Binder design review: ClpS from Thermosynechococcus vestitus

The target is the ATP-dependent Clp protease adapter protein ClpS.

Target sequence: MPSVVPQERQQVTRKHYPNYKVIVLNDDFNTFQHVAACLMKYIPNMTSDRAWELTNQVHYEGQAIVWVGPQEQAELYHEQLLRAGLTMAPLEPE

Starting minibinder: SEAEERARVERLLEMSIAIARRAGPDQAEALRELEELLRELRASGGKNAREILERAAEIMTEHFRV

All structures and effects on binding described here are computed predictions, not measurements.

1. The predicted consequence of binder substitutions R50F and M60V is weakened binding. Both lie in helix 3, where one removes a positive charge and the other shortens a hydrophobic side chain. Neither this candidate nor the starting design docks reliably, so contacts cannot explain the difference.

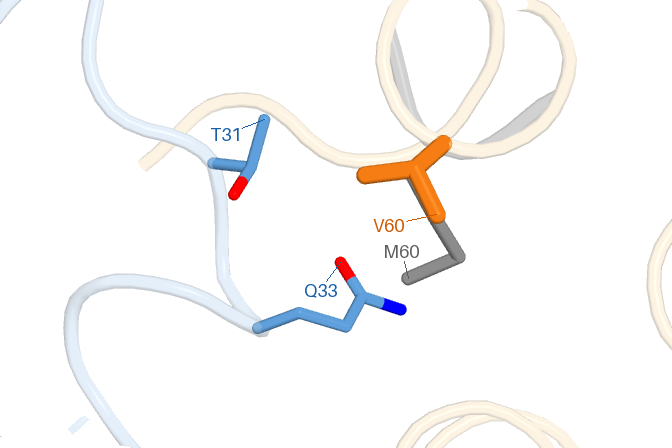
M60V near target Thr31 and Gln33, with the old binder overlaid on the new pose, the old side chain gray, the new one orange and target residues blue. Dashes in these pictures mark polar contacts in a single prediction; the description keeps to bonds found in a majority of the models.

2. The expected effect on affinity of M60V with R65N is detrimental. The second substitution removes a charge from the binder's C-terminal loop, but again there is no dependable pose to interpret. The starting design stays.

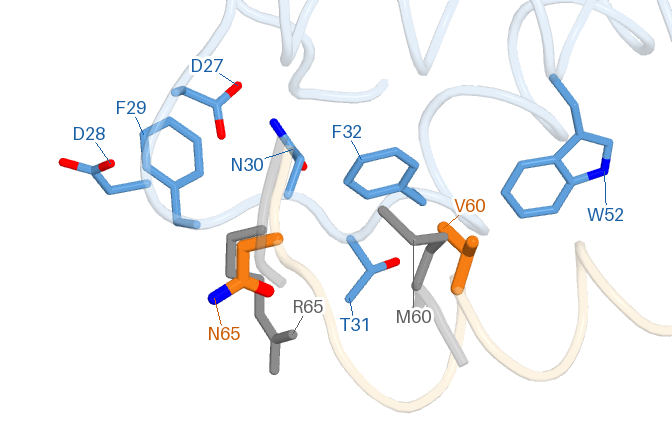
R65N and M60V, with target Asp27 through Phe32 and Trp52.

3. The S1G, E14R candidate is predicted to bind far better and becomes the best design so far. It adopts a well-defined pose, yet neither its N-terminal Gly1 nor its Arg14 in helix 1 holds a target contact. The charge reversal may act indirectly, but the two substitutions' contributions cannot be separated.

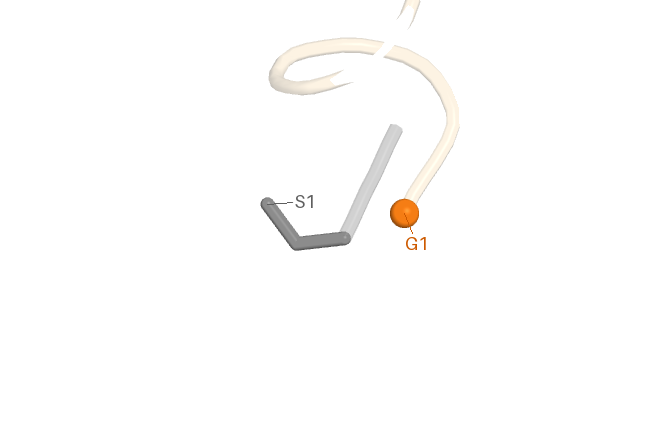
S1G, with no target residue close enough to draw.

4. In the model, R8Y, I19Y and A57T greatly weaken binding. Beforehand, binder Arg8 forms a salt bridge with target Asp49, Ile19 nestles among target Phe32, Asn56, His59 and Tyr60, and Ala57 rests on target Trp52. Afterwards the pose is uncertain. Lost charge pairing and crowding are both plausible causes.

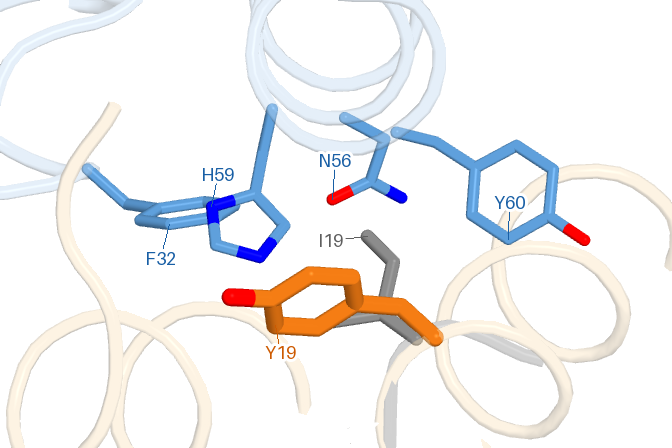
I19Y overlaid on the earlier pose, with target Phe32, Asn56, His59 and Tyr60.

5. The computed effect of M15I, I19L and F64I on affinity is strongly detrimental. Binder Met15 originally lies against target Asn56, while Ile19 and Phe64 both meet target Phe32. The candidate has no reliable placement although all three replacements are hydrophobic, which suggests that side-chain shape matters.

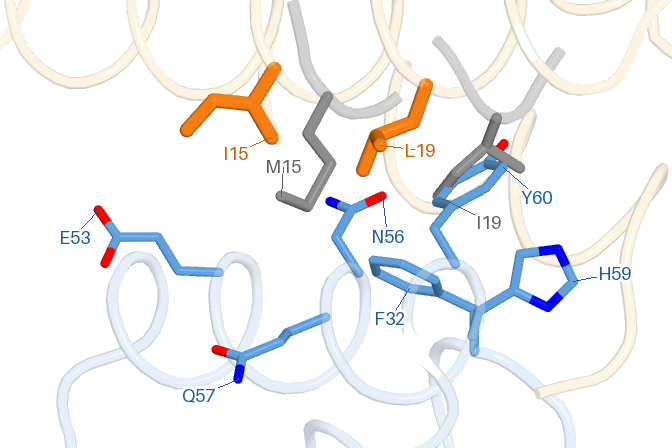
I19L and M15I, with target Phe32, Asn56, His59 and Tyr60.

6. With L12M, A57I and M60E, the design is expected to bind far worse. Binder Leu12 and Ala57 previously touch target Trp52, and Met60 covers target Phe32; the new contacts cannot be assigned. Placing a carboxylate beside that phenyl ring may be costly, though the other substitutions could contribute.

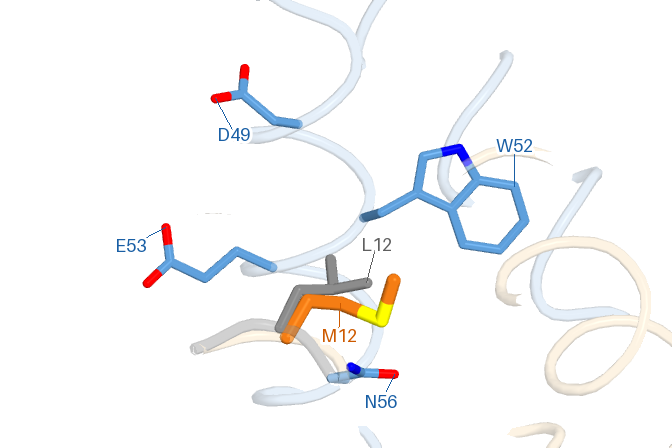
L12M overlaid on the earlier pose, with target Asp49, Trp52, Glu53 and Asn56.

7. The modelled consequence of I19Y, R22L and A57F is much weaker binding. Binder Tyr19 hydrogen-bonds to target His59 but gives up isoleucine's other three partners. Leu22 loses arginine's packing and hydrogen bond with target Tyr60, while Phe57 keeps target Trp52 and adds Ala36. Binder Leu12, Met15 and Ser16 also lose interactions with target Asn56, suggesting that helix 1 sits less snugly.

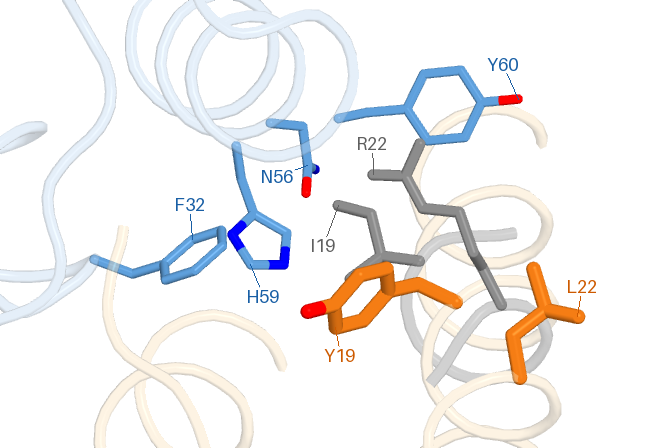
I19Y and R22L, with target Phe32, Asn56, His59 and Tyr60.

8. The predicted effect on affinity of R22L and V66S is strongly detrimental. Binder Leu22 still touches target Tyr60 but cannot hydrogen-bond to its backbone as arginine does. Ser66 retains the terminal backbone hydrogen bonds and adds a bond to target Asp27, but loses valine's packing against target Asn26, Phe32 and Val35. The new polar contact apparently does not cover these losses.

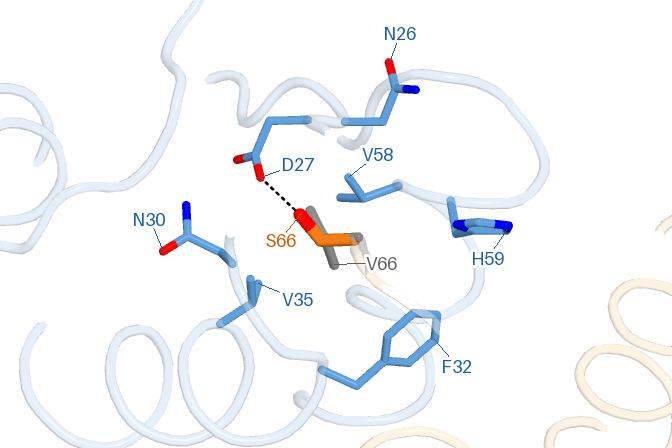
V66S, with target Asn26, Asp27, Asn30, Phe32, Val35 and His59.

9. The R22L, R65W candidate is computed to bind far worse. Binder Arg65 normally lies along target Asp28, Phe29 and Thr31, with its backbone bonded to target His59. A rigid, neutral indole may suit that acidic loop poorly, but the pose is unresolved and losing binder Arg22 could suffice.

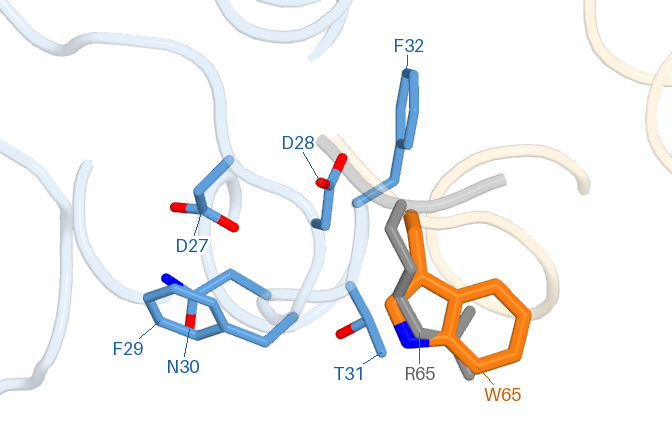
R65W, with target Asp27 through Phe32.

10. M60V and F64M are predicted to weaken binding sharply. Binder Met60 and Phe64 both press against target Phe32, and the candidate has no trustworthy pose. Shortening one side chain while removing the other's ring probably leaves that aromatic residue less well covered.

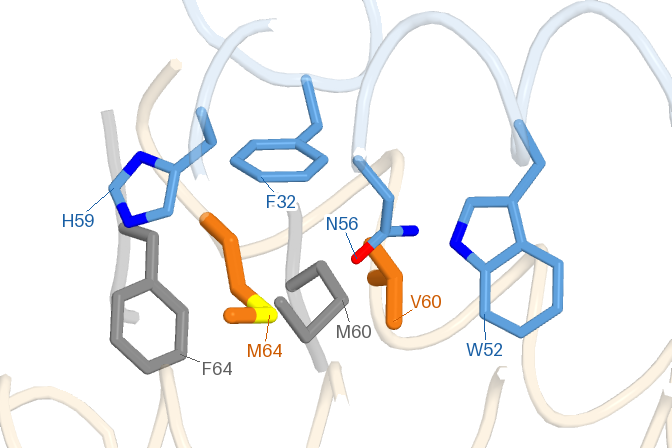
M60V and F64M, with target Phe32, Trp52, Asn56 and His59.

11. The expected effect of R11W and M60R on affinity is highly unfavorable. One removes the charge that pairs binder Arg11 with target Glu53, and the other introduces a charge where methionine meets target Phe32. Either could explain why docking becomes uncertain.

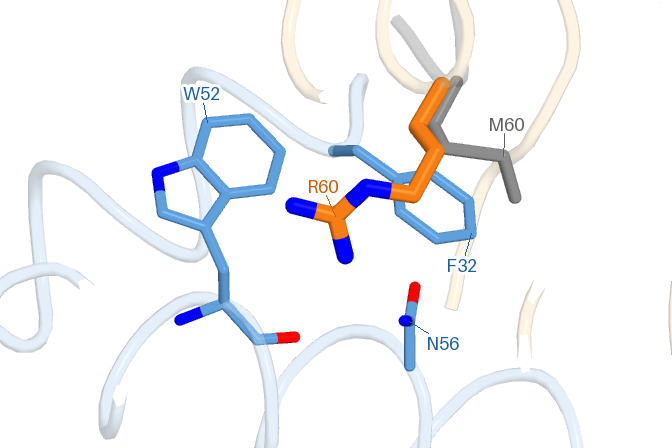
M60R overlaid on the earlier pose, with target Phe32, Trp52 and Asn56.

12. With M15Q and S16D, the design is predicted to bind better, and both substitutions carry forward. Binder Gln15 keeps methionine's packing against target Asn56 and adds a hydrogen bond, while Asp16 bonds to that residue as serine does. Binder Leu12 gains contact with target Asp49 but loses its backbone bond to Asn56, and binder Leu53 loosens from Asp49. Pairing two amides may help, though neither substitution is tested alone.

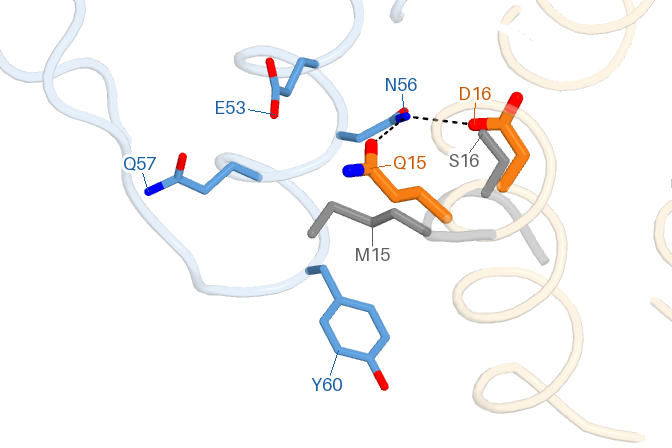
M15Q and S16D, with target Glu53, Asn56, Gln57 and Tyr60.

13. The computed consequence of E2S, Q15M and A57M is roughly preserved binding. Binder position 2 has no lasting target contact either way. Met15 trades the hydrogen bond for broader packing across target Asn56, Gln57 and Tyr60, and Met57 meets target Trp52 as alanine does. These exchanges may balance out, and the best design so far is unchanged.

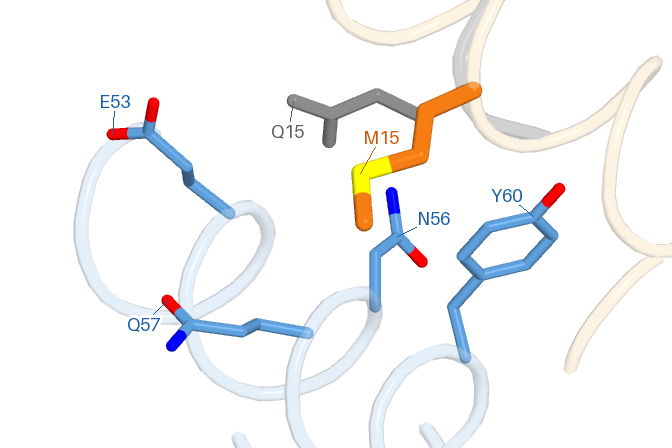
Q15M, with target Glu53, Asn56, Gln57 and Tyr60.

14. The modelled effect on affinity of R8Q and I19L is strongly detrimental. Neutral glutamine cannot form the salt bridge to target Asp49, and leucine branches differently from the isoleucine that fits among target Phe32, Asn56, His59 and Tyr60. No clear pose emerges, and either substitution could be responsible.

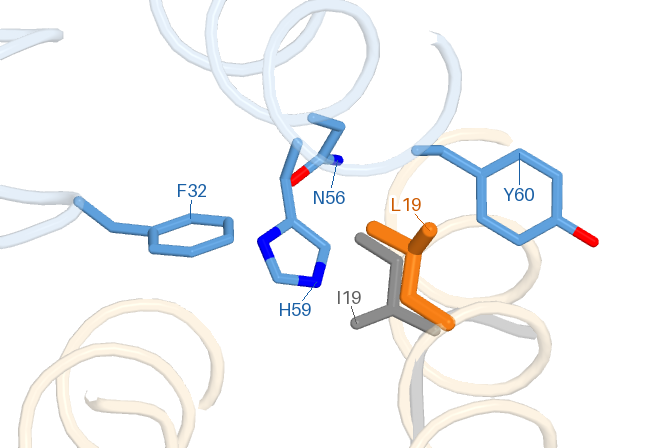
I19L overlaid on the earlier pose, with target Phe32, Asn56, His59 and Tyr60.

15. The L12I, D16Q, L53F candidate is expected to bind better and becomes the best design so far. Where binder Leu53 only grazes target Asp49, Phe53 spreads across target Ser48, Asp49 and Trp52. Binder Arg8 also gains packing against Asp49. Ile12 keeps target Asp49 and Glu53 but leaves Trp52, and Gln16 loses the hydrogen bond to target Asn56. The larger aromatic surface plausibly outweighs those losses, although its effect is not isolated.

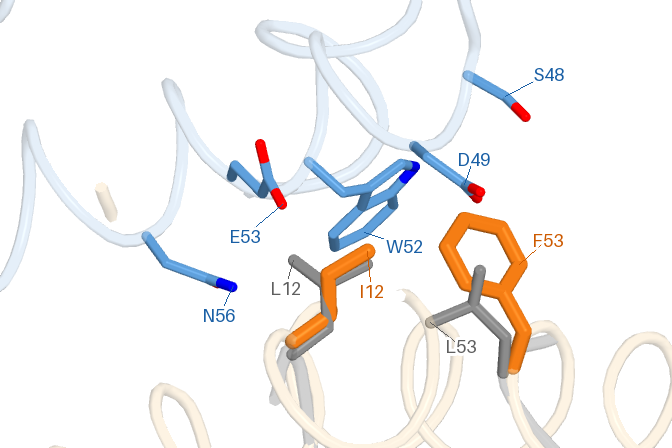
L12I and L53F, with target Ser48, Asp49, Trp52, Glu53 and Asn56.

16. I12L, R14E and Q15M leave predicted binding about the same and are not kept. Binder Leu12 regains target Trp52, while Phe53 loses target Asp49. Met15 exchanges a hydrogen bond for contact with target Tyr60, and Gln16 settles against target Asn56. Binder position 14 still has no stable partner, so its arginine appears dispensable in this setting.

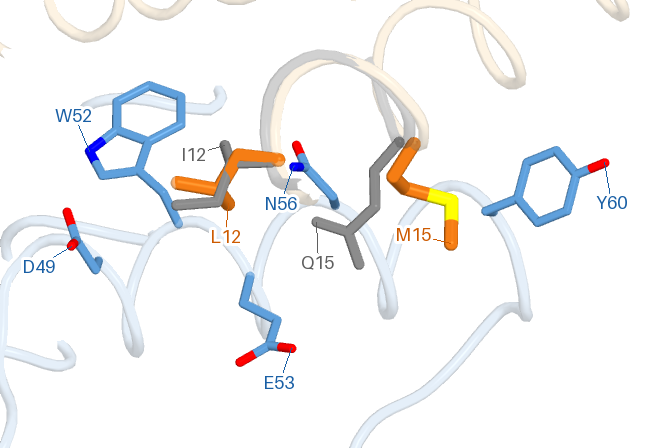
I12L and Q15M, with target Asp49, Trp52, Glu53, Asn56 and Tyr60.

Candidate 15 is the best design overall. It carries S1G, L12I, E14R, M15Q, S16Q and L53F, has a confidently modelled interface, and is predicted to bind far better than the start.

Final sequence: GEAEERARVERILRQQIAIARRAGPDQAEALRELEELLRELRASGGKNAREIFERAAEIMTEHFRV

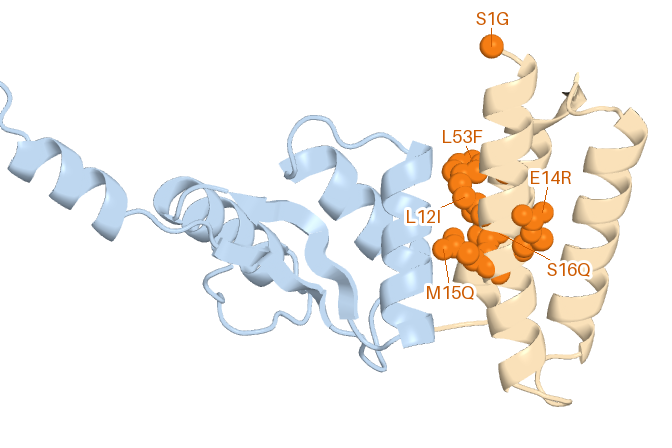
The final complex, with the target pale blue, the binder pale orange and side chains that differ from the start as orange spheres.

Along binder helix 1, the predictions favor Arg8 and Arg11 opposite target Asp49 and Glu53, a branched hydrophobic Ile19 between target Phe32 and Tyr60, and Arg22 bonding to the Tyr60 backbone. In the combinations tried, position 12 accepts leucine or isoleucine, and position 15 glutamine or methionine.

In helix 3 and the tail, they favor hydrophobic cover: Phe53 and Ala57 on target Trp52, Met60 and Phe64 on target Phe32, and Val66 against target Val35 and Val58. Polar contacts surround these, with binder Arg50 pairing with target Asp49, Thr61 bonding to the target's Gln33 backbone, and the backbones of Arg65 and Val66 bonding to target His59.

The predictions argue against removing the arginines at binder positions 8, 11 and 22, reshaping Ile19, shortening or charging Met60, and altering the last three residues. Each of these cautions rests on candidates with several substitutions, so the individual costs remain uncertain.